Student: How does a small helical binder hold on to a surface where charged side chains lie among exposed backbone and small nonpolar patches? That is the problem on archaeal small ribosomal subunit protein eS6.

The target sequence is: MEIKLVISDPSSGKAHQFELKDEKARIFLGKKIGDTVDLTPIGFPGYKVKITGGSDKDGFPMRKDVQGTGRRRILLSSGPGYRPREKGIRKRKTVRGNTISEEIVQVNVKVIESGEKSLEELRGG

The starting minibinder, 79 residues long, is: SMEEYIERELREIKRKIRSLRRRIKKTKDPELKEEFSEALANIEEYRDEVKNGADDPAAQIEQIYFMISVLTRKIDEAQ

Folding the sequences together gives this model.
């Protein structure tokens, strides 16, 4: 299992990318958008992050409001209580559920607590 | 600053979206054209959220770039 971890740092306003493999990537399995994860065990001592999103191997984004691990088609014209009979075909949107599975290849997180080393130092830049 | 970073990236994303839209318009297979158009609409929605004050704009910008990279590859493969 391999993921690209995108860590957003509110203090700098930048995001940093790290590649995680196998056991390091597996800490995210079953986690949902909104969950807090301690990154200390995987080489980011002192870092706690909140999962904000992600994407699967085909580029479909995860959405907080969609339950589960699978892909879902969201049609804006569906549902009797929403906007009326717009032509639904052009409003088909495939998204991913809010729960991380092995099919997720990018995980986006936001820093809640920082460690002593900056993300730039941890990346080697 | 963060605001300067966001503005710069939104300009780059705008250029990439414009390029993708032109390539999708030239796509001959109607099923592929529809698929690519749906993917681009997702990208545009996420870009609009960044412009309107996304909760975590830096992370969403990176997600947009990933979505763009996948769509670009799919279009390249379809020629």
């Amino acid at each position: 299992m391999e993921i690209k971890l995108v860590i957003s740092d509110p203090s700098s306003g930048k995001a940093h990318q790290f590649e995680l493999k196998d056991e390091k990537a597996r800490i995210f399995l079953g986690k949902k958008i909104g969950d807090t994860v301690d990154l200390t065990p995987i080489g980011f001592p002192g870092y706690k992050v909140k999962i904000t999103g992600g994407s699967d191997k085909d580029g479909f984004p995860m959405r907080k409001d969609v339950q589960g691990t699978g892909r879902r088609r969201i049609l804006l014209s569906s549902g009797p209580g929403y906007r009326p009979r717009e032509k639904g075909i052009r409003k088909r949107k495939t998204v991913r559920g809010n729960t991380i599975s092995e099919e997720i290849v990018q995980v986006n997180v936001k820093v809640i607590e920082s460690g002593e080393k900056s993300l730039e130092e941890l990346r080697g830049g | 600053s963060m605001e300067e970073y966001i503005e710069r990236e939104l300009r780059e994303i705008k250029r990439k979206i414009r390029s993708l839209r032109r390539r999708i318009k030239k796509t001959k297979d109607p099923e592929l054209k529809e698929e690519f158009s749906e993917a681009l609409a997702n990208i545009e929605e996420y870009r609009d959220e960044v412009k309107n004050g996304a909760d975590d704009p830096a992370a969403q910008i990176e997600q947009i770039y990933f979505m763009i990279s996948v769509l670009t590859r799919k279009i390249d493969e379809a020629q």

Tutor: It has to balance charge pairing, hydrogen bonding and shape against the cost of displacing water. All structures and binding outcomes here are computed, not measured. Each variant is compared with the parent, the best design so far.

Student: What does A58L do in the binder's helix 3?

Tutor: Computed binding goes up, and this becomes the parent. The starting design has no reliable placement on the target, whereas L58 settles against target G13 and K14. The longer side chain probably covers strand surface that alanine cannot reach.

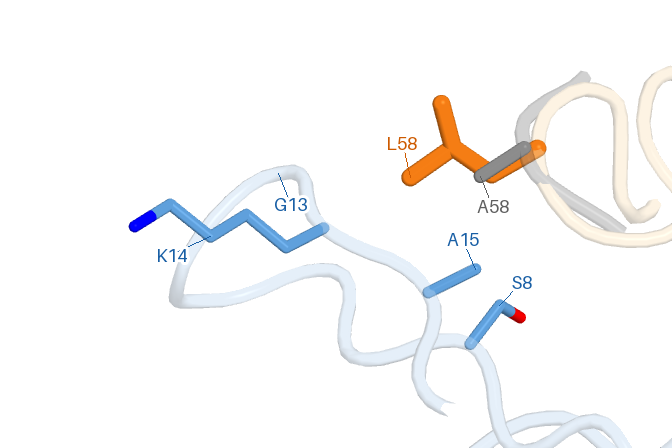
A58L near target G13, K14 and A15, with the old side chain gray, the new one orange and target residues blue. These views use one predicted model apiece and draw its polar contacts as dashes; a bond that most other predictions lack is treated as absent in the text.

Student: And E45W, in helix 2?

Tutor: It ranks worse. Binder E45 forms salt bridges with target R63 and K93, and with tryptophan the binding mode becomes uncertain. A neutral ring seems a poor replacement for an acid between these basic residues.

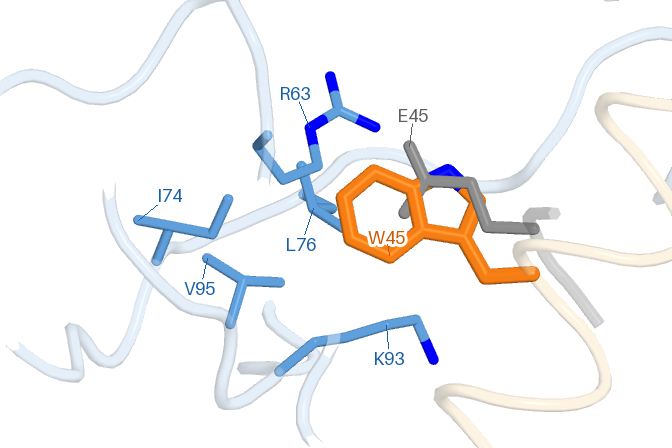
E45W beside target R63, K93 and V95.

Student: What about A59N, in helix 3?

Tutor: Predicted binding is reduced. Binder A59 rests against target N108, while the variant finds no dependable pose. There may be too little room for a larger, polar group.

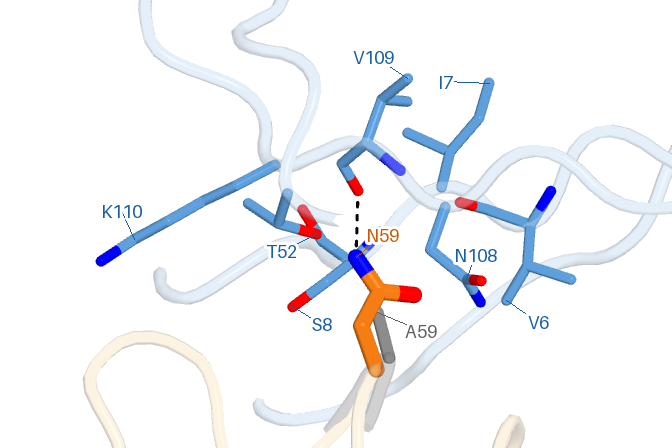
A59N with target V6, T52 and N108.

Student: How does F66H fare, further along that helix?

Tutor: The calculation disfavors it. Binder F66 lies against target S55, V105 and Q106, and with histidine the complex is poorly defined. The smaller, more polar ring likely covers this patch less well.

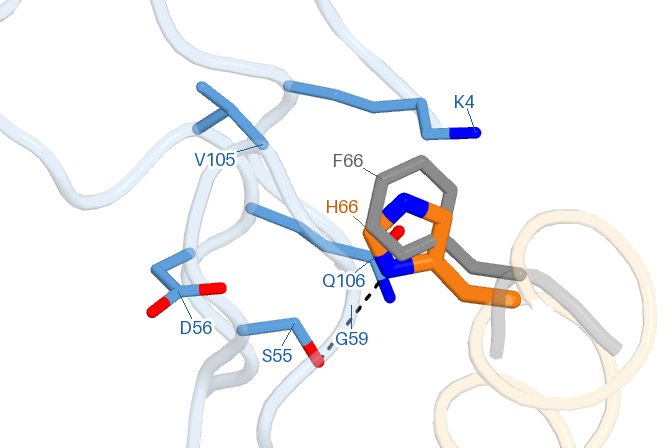
F66H near target S55, V105 and Q106.

Student: What happens with L58I?

Tutor: It ranks worse, so leucine stays. The parent's fit against target G13 and K14 gives way to an uncertain placement. Since these side chains are isomers, shape is the likely cause: isoleucine branches closer to the backbone and also suits helices less well.

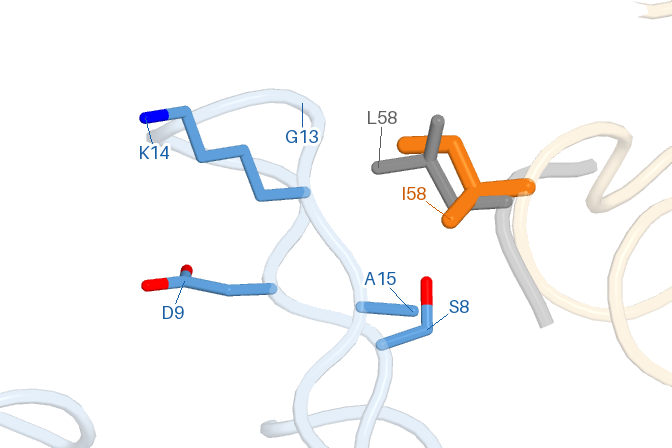
L58I beside target G13, K14 and A15.

Student: And N42D, in helix 2?

Tutor: Computed binding goes down sharply, with no convincing pose. Binder N42 nestles against target P61 and K93 and hydrogen-bonds to the backbone of T94. Aspartate is similar in size, but its side chain cannot donate a hydrogen bond, which may be what this spot requires.

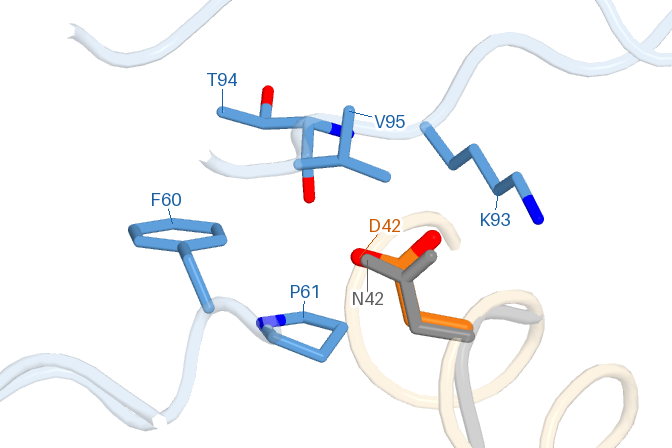
N42D, laid onto the earlier design's pose, near target P61, K93 and T94.

Student: What does D55G do, in the loop before helix 3?

Tutor: It ranks far worse. Binder D55 makes salt bridges with target K50 and K110, and its backbone hydrogen-bonds to K110. The glycine variant cannot be placed reliably, plausibly because it removes the charge and loosens the loop.

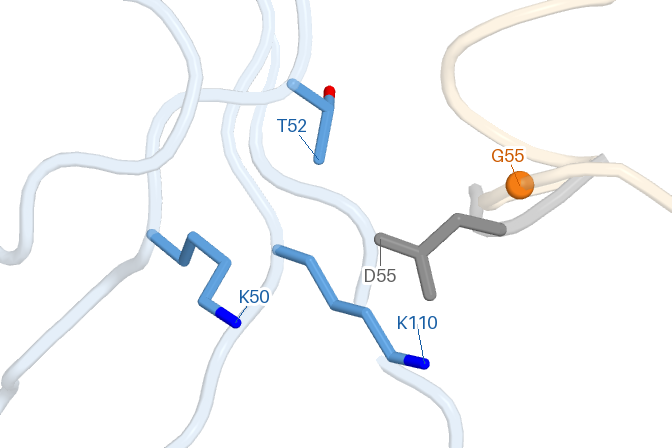
D55G with target K50, T52 and K110.

Student: How about Q63L, in helix 3?

Tutor: Predicted binding is greatly improved, making this the new parent. Binder Q63 hydrogen-bonds to target S55, N108 and the G54 backbone. Leucine instead fits against G54 and S55, and the backbone of binder A59 gains a hydrogen bond to target N108. Perhaps glutamine's bonds do not repay the cost of shedding water, while leucine lets the helix seat better.

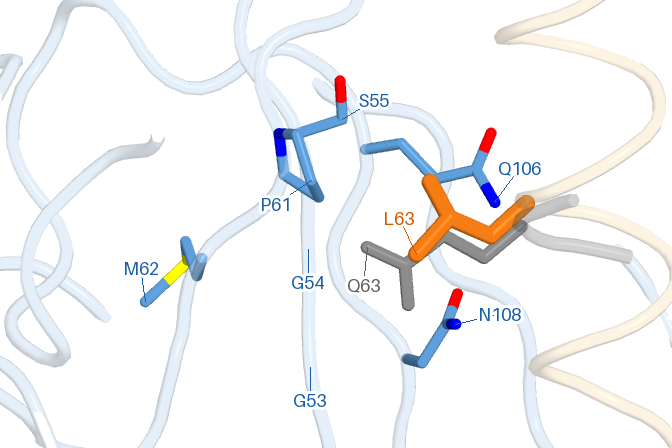
Q63L beside target G54, S55 and N108.

Student: And E62Q, next door?

Tutor: Predicted binding is essentially unchanged, so the parent keeps E62. Either residue touches target V6 and hydrogen-bonds to Q17, suggesting that charge matters little here. Elsewhere, binder K74 gains contact with target D58, and binder E38 loses contact with target K93.

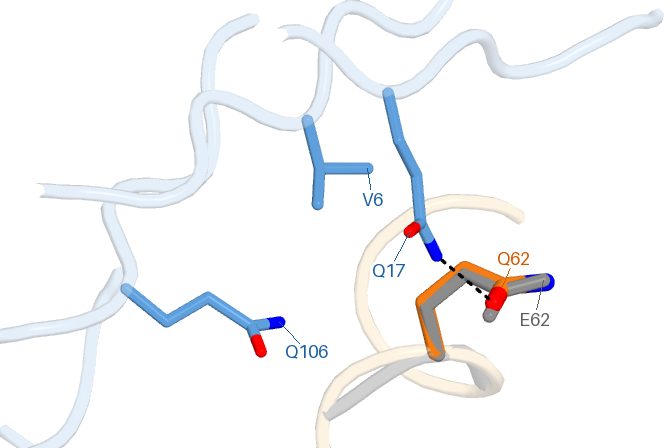
E62Q near target V6 and Q17.

Student: What comes of Q60S, in the same helix?

Tutor: It is strongly disfavored by the calculation. Binder Q60 only grazes target N108, and serine makes no consistent contact. Binder F66, V70 and K74 even gain contacts, with target Q106, G59 and D58 respectively, so the interface does not explain the result. Serine's weaker helix preference might contribute.

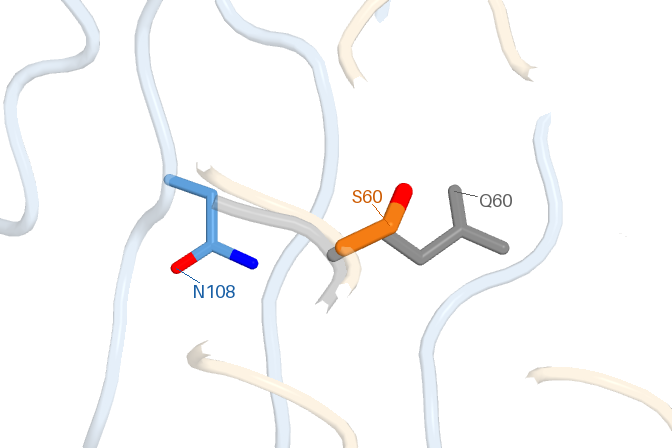
Q60S beside target N108.

Student: What about E38I, in helix 2?

Tutor: Computed binding falls a long way. Binder E38 forms a salt bridge with target R73 and leans on R92 and K93. Isoleucine retains only the R92 contact, and binder E34 also loses its bridge to R73. This basic patch appears to need an acidic partner.

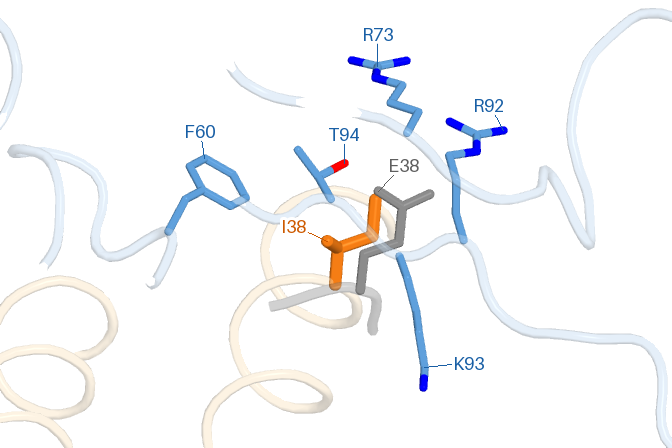
E38I with target R73, R92 and K93.

Student: Suppose Y46E in helix 2 comes together with D56N in the loop?

Tutor: The pair ranks better, and both substitutions carry forward. Binder Y46 lies on target P61 and hydrogen-bonds to the M62 backbone, whereas E46 merely brushes P61. Binder N56 keeps aspartate's hydrogen bonds to target S8 and T52, and trades contact with K110 for a hydrogen bond to the V109 backbone, perhaps because an amide can donate. Binder L58 also reaches target A15, and binder A59 reaches target V6. Neither substitution can be credited alone.

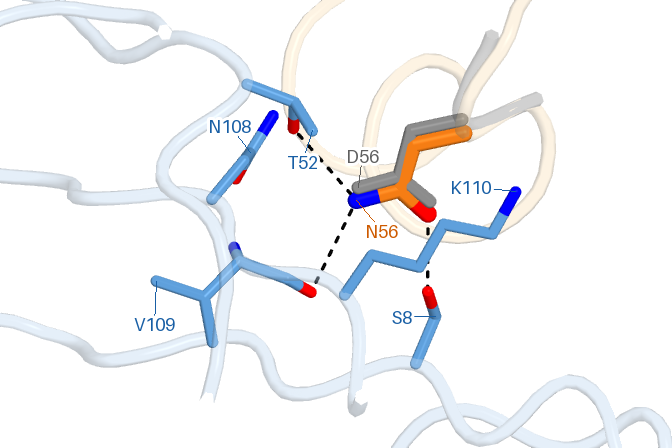
D56N near target S8, T52, V109 and K110.

Student: And N56D combined with L63N?

Tutor: Predicted binding is much reduced. Binder D56 regains target K110 but gives up the V109 backbone bond, while binder N63 hydrogen-bonds to target S55 in place of leucine's packing. Binder A59 loses its bond to target N108, and binder F66 and M67 lose target K57 and G59 respectively, although binder V70 picks up G59. This fits a nonpolar preference at 63, but the effects cannot be separated.

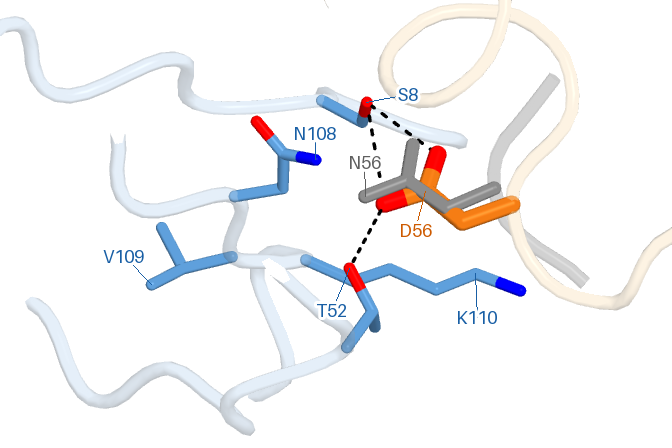
N56D beside target S8, T52, V109 and K110.

Student: What about N56H with E62Y?

Tutor: This variant ranks far worse and has no well-defined pose. In the parent, N56 hydrogen-bonds to target S8, T52 and V109, and E62 to target Q17. Bulky rings may disrupt these polar contacts, though either substitution could be responsible.

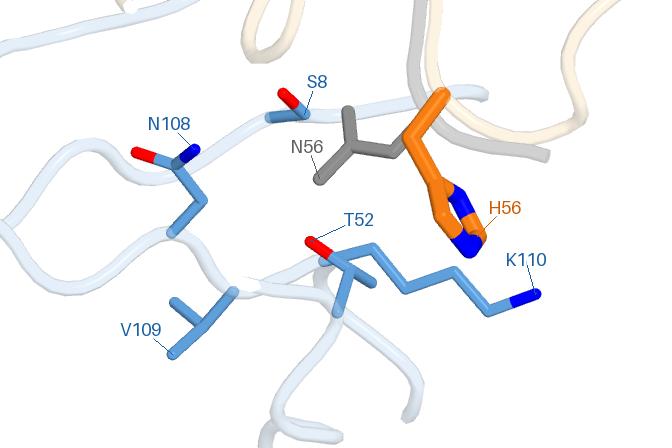
N56H with target S8, T52 and V109.

Student: How does M67Y do, in helix 3?

Tutor: Computed binding drops steeply. Binder M67 lies against G59 and P61 in a target loop, and with tyrosine the placement becomes unreliable. Flexible methionine probably follows a contour that a rigid ring cannot.

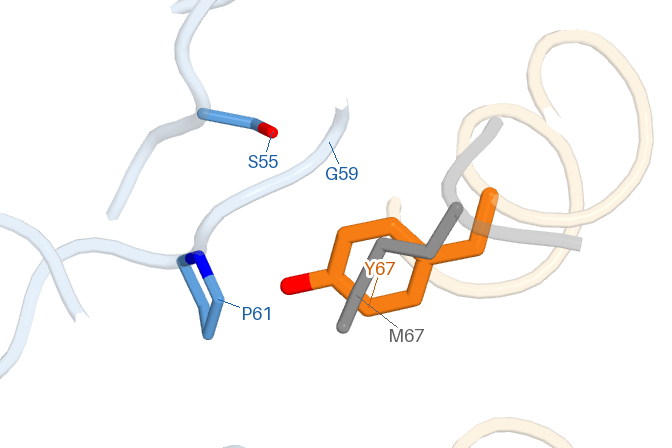
M67Y near target G59 and P61.

Student: What does M2R do, over in helix 1?

Tutor: It ranks about level and is not kept. Methionine and arginine both touch target G13. Binder E46 and E49 gain salt bridges to target R63, while binder L58 loses target A15, with no clear net benefit.

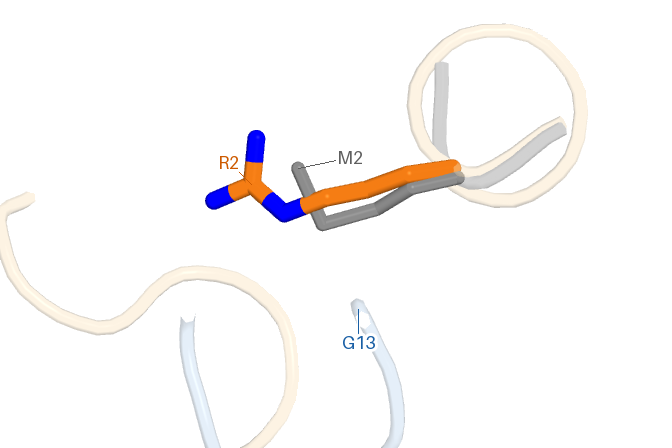
M2R beside target G13.

Student: And M2Y?

Tutor: Predicted binding is again about the same, so M2 stays. Tyrosine also rests on target G13, suggesting that this contact depends little on side-chain chemistry.

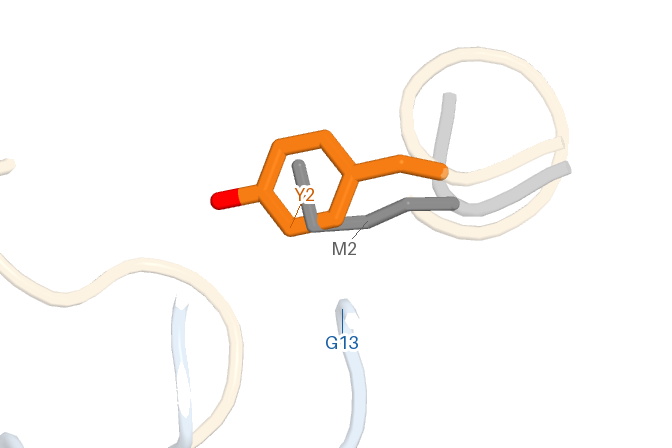
M2Y beside target G13.

Student: Which design ranks best overall?

Tutor: The one carrying Y46E, D56N, A58L and Q63L. It ranks far better than the start, and its interface is predicted with confidence.

Its sequence is: SMEEYIERELREIKRKIRSLRRRIKKTKDPELKEEFSEALANIEEERDEVKNGADNPLAQIELIYFMISVLTRKIDEAQ

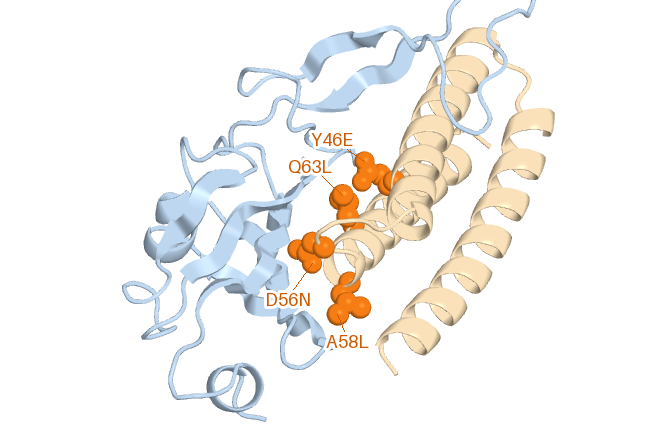
The whole final complex, with the target pale blue, the binder pale orange and side chains that differ from the start as orange spheres.

Student: So what does this target want from a binder?

Tutor: The predictions favor a closely fitted nonpolar face on helix 3: leucine at 58 and 63, a small alanine at 59, phenylalanine at 66 and flexible methionine at 67. Around it they favor acids facing the target's bases, with binder E38 at target R73, E45 at R63 and K93, and D55 at K50 and K110. Binder V70 and K74 also meet target D58, though neither is varied.

Amides reach the target's backbone from binder N42 and N56, the latter favored in combination with E46. Position 62 accepts glutamate or glutamine, and position 2 tolerates quite different side chains. The calculations argue against removing the acids at 38, 45 or 55, putting aspartate at 42 or serine at 60, and making the nonpolar face more polar. Shape counts too, since both isoleucine at 58 and tyrosine at 67 lower predicted binding.